# Redesigning a minibinder for a bacterial HEPN domain protein

The starting design was a 66-residue minibinder that lay against a bacterial HEPN domain-containing protein through two helices. All structures and effects on binding here come from computation, not experiment.

Target: MIKPDNLLSTAKEFSLDENEVILRESIKLSYYYVYHTVYLLLNEKNINCNDQKMGSHEQLIGRVKSINDKEGRKLGDILRRLRNRRVNACYSLDKNNFTKQLASQHILECEKYIERFSNLIK

Starting design: QNINLTPEQKAEIFGGAAAVVKLLRKKGKMSDKELKELVIMAGGHDVNLSDDDIWEHVQEEVKKLQ

Predicted starting complex, target first:
């Protein structure tokens, strides 16, 4: 059974590749590592969002921001930025934006995000 | 069986997943069951498709990479 950590390990492997398509996939996998890890932790703590009109990603961001704390708001805003990078990796035609450096930095930001988020919901 | 995706969205979603599958199969570290699970979890895929339908579309795109 594949777990969120498998997404992260695959993203790290892909970040070493010279192929721009693979570097885009590294960014996507890193984001989904965050997405699924946050989703599971929020469910474990029974932190819910009931606005069914929003897509699943916007619902997740809203659930993070609903943690009535300044840190929860900051982490919700950061999660939106990570999602936007995944959207850009999916659809941007500007090939110059998808380098090993970008993928590696994005992975570090995703790892730091999970550390901060885990500390928030303890 | 209708897919709600534009041709451009389909190409990005299934093409990207196909590249992942091709690379990871070559490395031999994951079973096809694990690859399917990874593709679904890494899904920007339209949630209105079953896991089996998503996997079938990805496999069609893998064939195009030969």
């Amino acid at each position: 059974m594949i777990k969120p950590d498998n997404l992260l390990s695959t993203a790290k492997e892909f970040s070493l590749d010279e192929n721009e398509v693979i570097l885009r996939e590294s960014i996507k996998l890193s984001y989904y590592y965050v997405y699924h890890t946050v989703y599971l932790l929020l469910n474990e703590k029974n932190i819910n969002c009931n606005d069914q009109k929003m897509g699943s990603h916007e619902q997740l961001i809203g659930r993070v921001k609903s943690i009535n704390d300044k840190e929860g708001r900051k982490l919700g805003d950061i999660l939106r930025r990570l999602r936007n990078r995944r959207v850009n990796a999916c659809y941007s035609l500007d090939k110059n934006n998808f380098t090993k450096q970008l993928a590696s930095q994005h992975i570090l930001e995703c790892e730091k995000y999970i550390e901060r988020f885990s500390n928030l919901i303890k | 069986q209708n897919i709600n995706l534009t041709p451009e969205q389909k190409a990005e979603i299934f093409g990207g997943a196909a590249a992942v599958v091709k690379l990871l199969r070559k490395k031999g570290k994951m079973s096809d069951k694990e690859l399917k699970e990874l593709v679904i979890m890494a899904g920007g895929h339209d949630v209105n498709l079953s896991d089996d339908d998503i996997w079938e579309h990805v496999q069609e795109e893998v064939k195009k990479l030969q």

On the binder's first helix, V20, L23 and L24 gathered around target F14, K27 formed a salt bridge with target E13, and E12 rested against target C90 and Y91. The second helix covered the target's N-terminus, where binder E34, E37, L38 and M41 all touched target I2.

## E12P and A17K

The first variant combined E12P and A17K. Binder E12 had packed against target C90 and Y91, while A17 grazed target E25. The pair was predicted to help binding and became the current lead.

P12 only brushed target K28 and C90, K17 remained marginal at E25, and binder H45 gained contact with target Y32. Lysine could complement the acidic E25, but neither substitution was isolated.

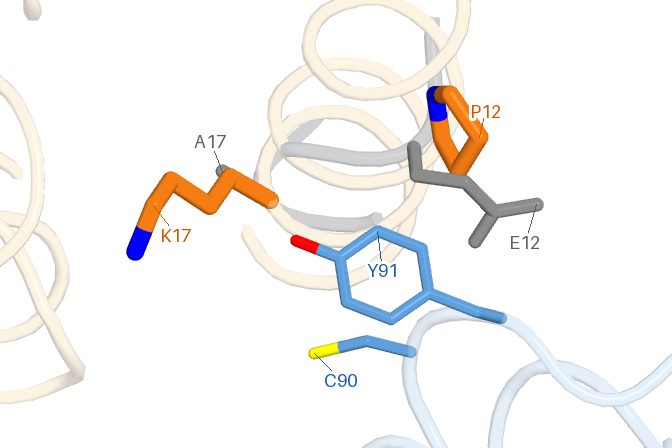
E12P and A17K near target C90 and Y91, with old side chains gray, new ones orange and target residues blue. The close-ups each come from a single predicted structure, whose polar contacts are dashed; the discussion ignores those that don't recur across predictions.

## G16A

Binder G16 sat in the first helix, just within reach of target E25. The G16A variant was expected to match the current lead's affinity and was not kept. Alanine's methyl group skimmed target V21, E25 and K28, apparently too lightly to matter.

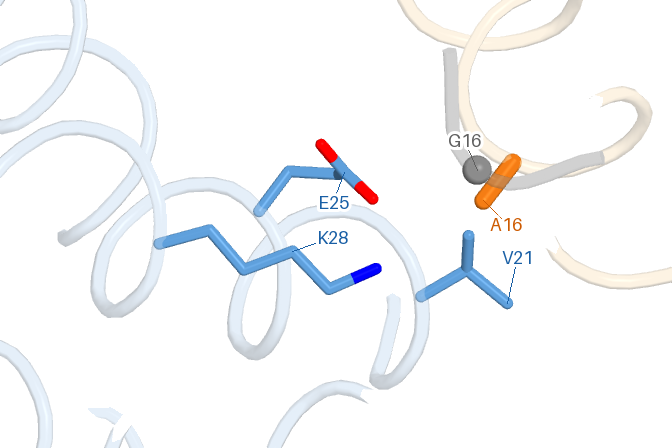
G16A beside target V21, E25 and K28.

## Q1T

Q1, at the binder's N-terminal tip, had no stable target contact. Upon Q1T, the modelled complex formed about as readily, so the current lead stood. Threonine found no partner either.

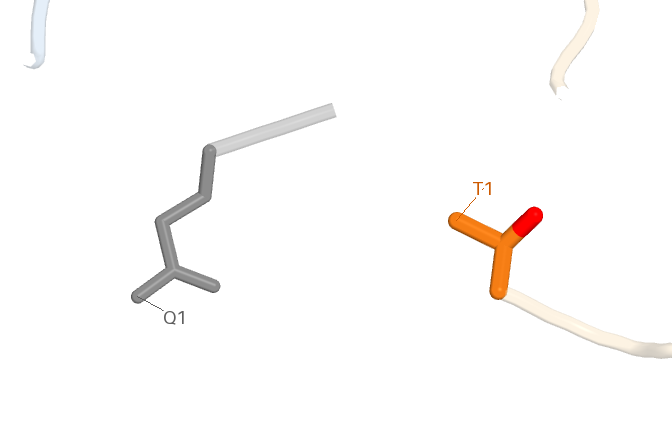
Q1T, with the old binder overlaid on the new pose and no target residue close enough to draw.

## L24I

Binder L24 packed against target T10 and F14. The L24I variant was predicted to associate less readily and was dropped. Isoleucine kept F14 but lost T10, probably because branching nearer the backbone fitted this patch less well.

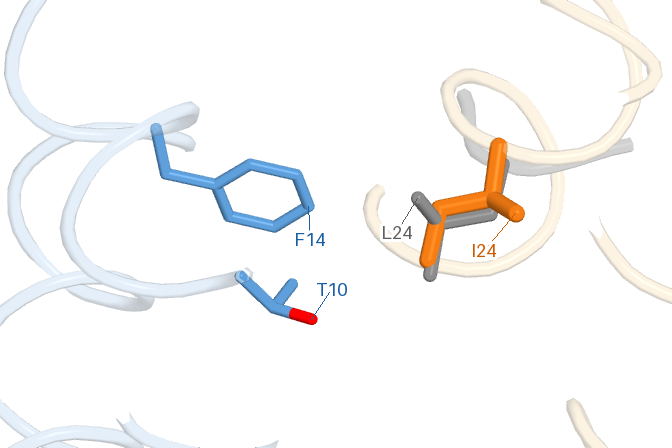
L24I with target T10 and F14.

## M30L and H45F

Both substitutions fell in binder loops. M30 brushed target I2 and T10, while H45 lay against target Y32 and Y35, hydrogen bonding to the latter. With both applied, computed binding went down, and neither was kept.

L30 grazed only I2, and phenylalanine, whose ring lacks histidine's hydrogen-bonding nitrogens, made no lasting contact. Binder L38 also lost target L7. These losses seemingly outweighed a new salt bridge from binder K17 to target E25, which came with K17 close to the like-charged target K28.

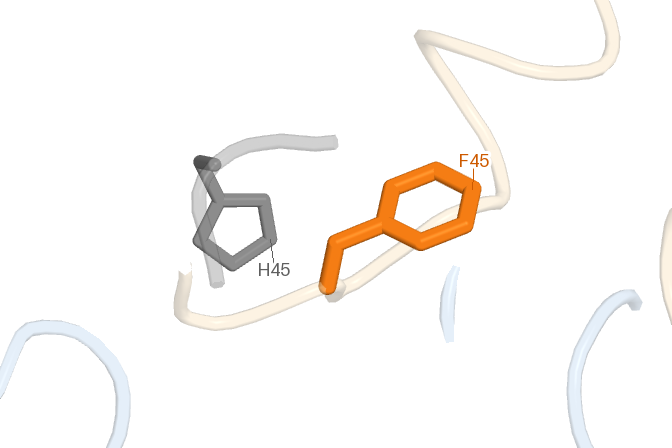
H45F, with the old binder overlaid on the new pose and no target residue close enough to draw.

## A19Q

Next came A19Q, where the first-helix alanine lightly touched target V21 and I22. It hurt predicted binding and was discarded. Glutamine packed against V21, so the contacts did not explain the loss.

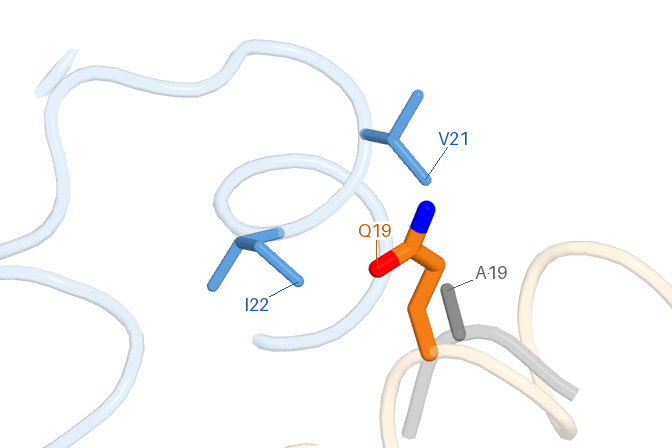
A19Q beside target V21 and I22.

## K27Y and E34Q

Binder K27 held the salt bridge to target E13, and E34 leaned on target I2. The K27Y and E34Q variant was expected to lose a great deal of affinity, leaving the current lead in place.

Q34 retained I2, but Y27 scarcely reached E13. Losing a polar partner for that glutamate may have been costly, though E34Q could also have contributed.

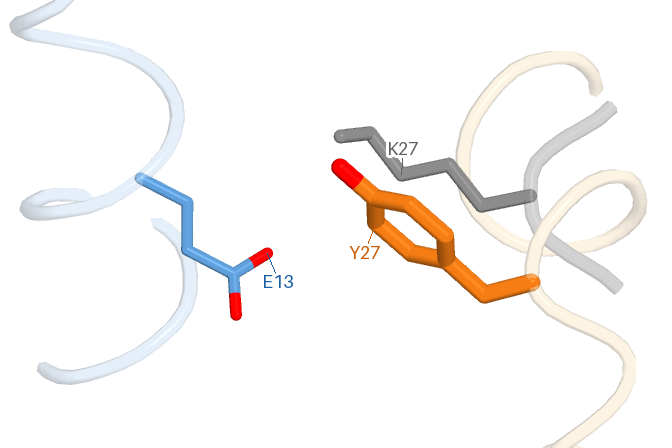
K27Y with target E13.

## G16A and M30S

G16A returned alongside M30S, replacing residues with faint contacts: G16 to target E25, and M30 to target I2 and T10. The modelled complex formed far less readily, and the pair was rejected.

A16 made its earlier light contacts, S30 made no stable ones, and binder L24 lost target T10. Since G16A alone was neutral, M30S was the likelier cause. Methionine may have supported the neighbouring hydrophobic packing.

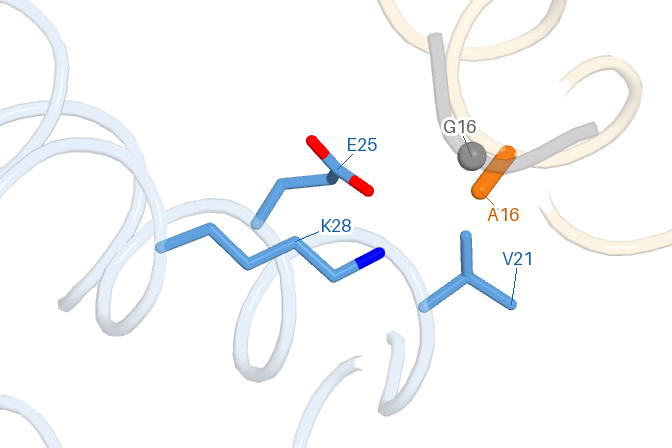
G16A, from the variant with M30S, beside target V21, E25 and K28.

## E34D

Binder E34, on the second helix, rested on target I2. The E34D variant was computed to associate less readily and was set aside. Aspartate still touched I2, leaving no obvious explanation in the contacts, although it is shorter and generally less suited to helices.

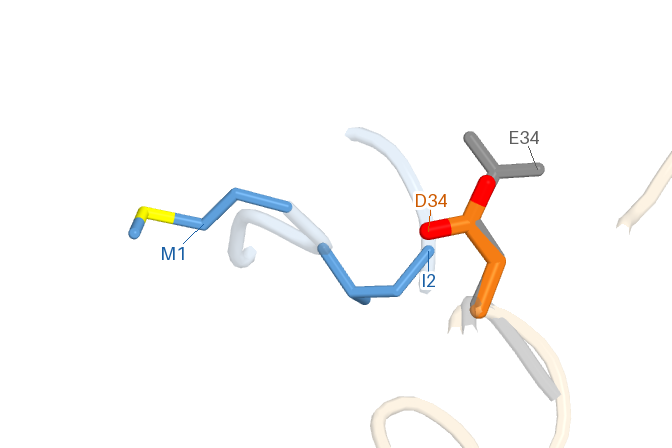
E34D near target M1 and I2.

## H45R and D46N

In the loop after the second helix, binder H45 engaged target Y32 and Y35, while D46 hydrogen bonded to target Y32 and H57. With H45R and D46N applied, predicted binding fell sharply, so the current lead stayed.

Neither new residue held a stable contact. Swapping both the ring and the carboxylate apparently released this loop from the target.

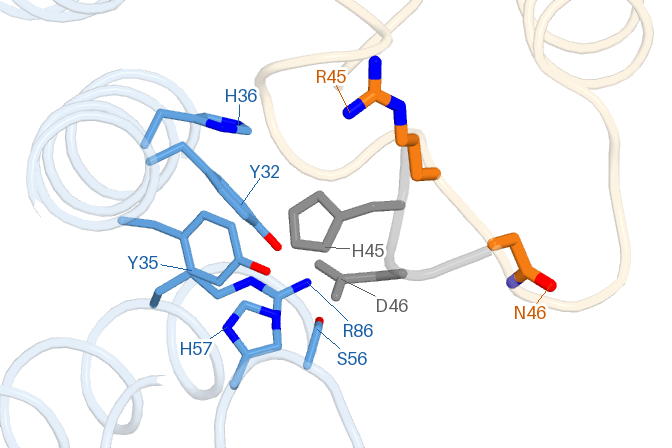
H45R and D46N near target Y32, Y35, H36, H57 and R86.

## L23K and K27Q

This pair changed the first helix, where L23 packed against target F14 and I22 and K27 paired with target E13. It helped predicted binding and became the current lead, retaining E12P and A17K.

K23 preserved both packing contacts and added a salt bridge to target D17. Lysine plausibly suited this spot because its hydrocarbon stem can cover nonpolar surface while its tip reaches an acid. Q27 engaged E13 through a hydrogen bond instead. The separate contributions were untested.

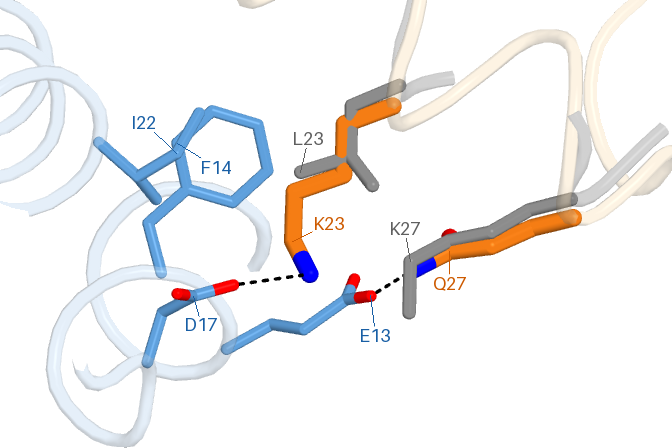
L23K and K27Q with target E13, F14, D17 and I22.

## G15K

Binder G15, in the first helix, had no persistent target contact. The G15K variant was expected to gain affinity and took over as the current lead.

K15 had no steady partner either, but elsewhere binder Q9 formed a backbone hydrogen bond with target Y91, P12 packed against Y91, and K17 made a salt bridge with target E25. Replacing flexible glycine may have steadied the helix and seated it better.

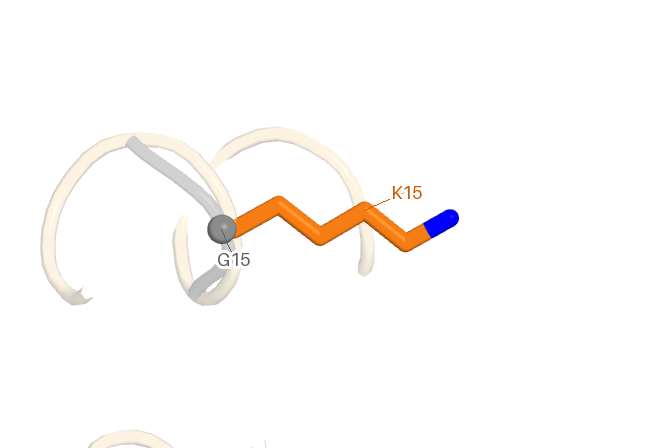
G15K, with no target residue close enough to draw.

## P12E

P12E restored the original glutamate where proline now rested on target Y91. The modelled complex formed about as readily, and P12 stayed.

E12 merely grazed target C90. Binder Q9 traded its hydrogen bond for packing against Y91, and L38 gained target T10 and L29. Proline therefore seemed dispensable in this background.

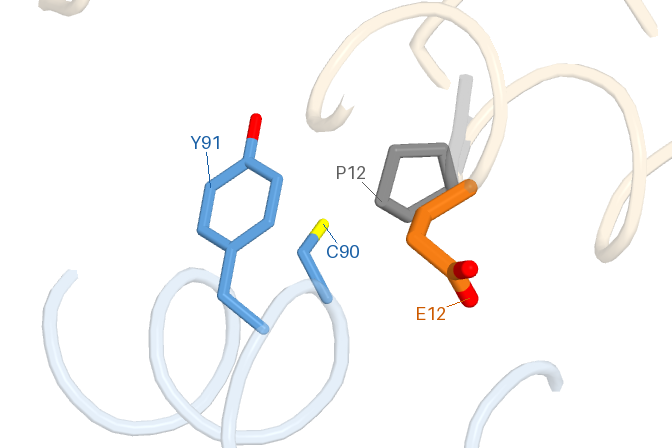
P12E near target C90 and Y91.

## A19E and H45R

Binder A19 skimmed target V21 and I22, and H45 packed against target Y32 and Y35. The A19E and H45R variant was predicted to associate about as readily as the current lead and was not adopted.

E19 packed against V21, while R45 again found no stable partner. Binder D46 lost packing against target H57 but gained a salt bridge to target R86, possibly compensating. This cast suspicion on D46N in the earlier pairing with H45R, though the backgrounds differed.

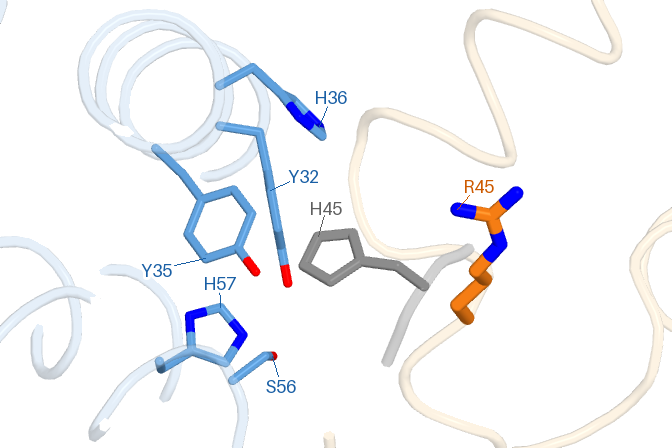
H45R near target Y32, Y35, H36, S56 and H57.

## E37R and H45Y

Binder E37 packed against target I2 and hydrogen bonded to its backbone, while H45 lay on target Y32 and Y35. With E37R and H45Y applied, computed binding dropped, and both were left behind.

R37 kept the packing but lost the hydrogen bond, plausibly because arginine cannot accept one from a backbone NH. Y45 shifted to target Y35 and H36. Binder Q9 and P12 also lost target Y91, although binder I13 picked it up. Either substitution could have been responsible.

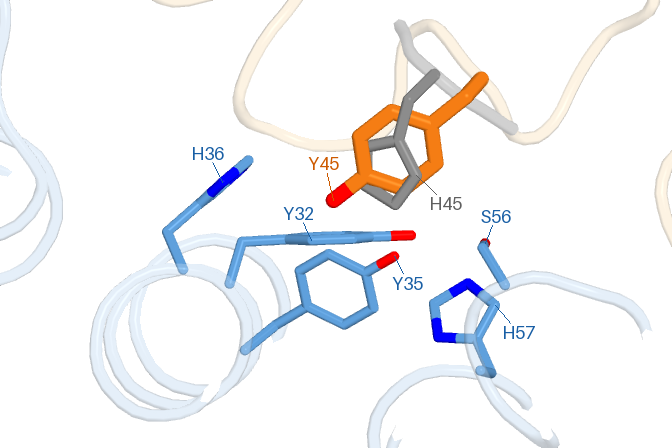
H45Y near target Y32, Y35, H36, S56 and H57.

## G16T and Q27S

Here, binder G16 brushed target E25 and K28, and Q27 hydrogen bonded to target E13. G16T with Q27S hurt predicted binding and was not carried forward.

T16 packed against target V21, but serine, probably too short, lost E13. Binder Q9 and P12 again left target Y91. Threonine's branching might also have disturbed the helix.

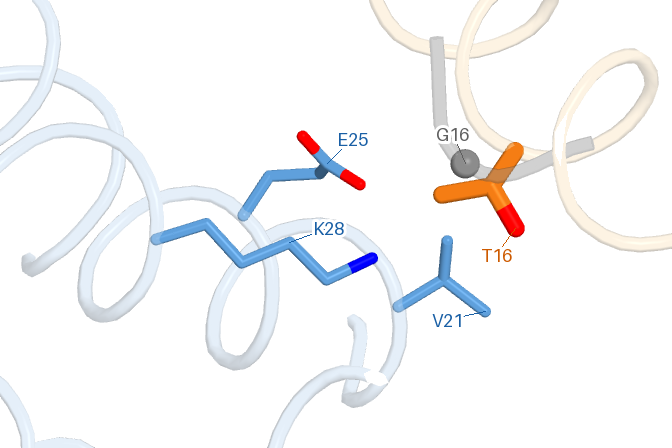
G16T beside target V21, E25 and K28.

## What this target wants from a binder

The best design was the G15K variant, carrying E12P, G15K, A17K, L23K and K27Q. Its predicted binding was far better than the starting design's, with a confidently modelled interface.

Final design: QNINLTPEQKAPIFKGKAAVVKKLRKQGKMSDKELKELVIMAGGHDVNLSDDDIWEHVQEEVKKLQ

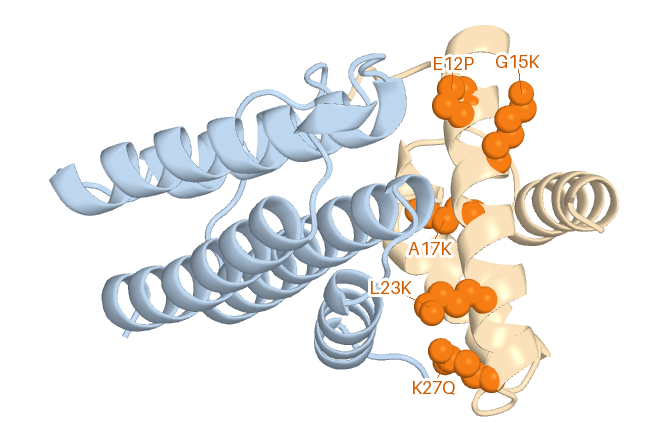
The final complex, with the target pale blue, the binder pale orange and side chains that differ from the start as orange spheres.

The predictions favored nonpolar packing bordered by polar partners. On the first helix, that meant V20 and L24 against target F14, with K23 covering F14 while reaching target D17. K17 complemented target E25, and position 27 appeared to need a long polar side chain for target E13. Away from direct contact, lysine was preferred to glycine at 15.

On the second helix, the favored design kept L38 and M41 against target I2 and L7, with glutamates at 34 and 37 beside I2. In the following loop, D46 held target Y32 and H57, while H45 packed well but was replaceable in one pairing.

The predictions argued against L24I, A19Q and E34D individually. Evidence from pairs also cautioned against serine at 30, tyrosine or serine at 27, other aromatic rings at 45, and giving up the carboxylate at 37 or 46.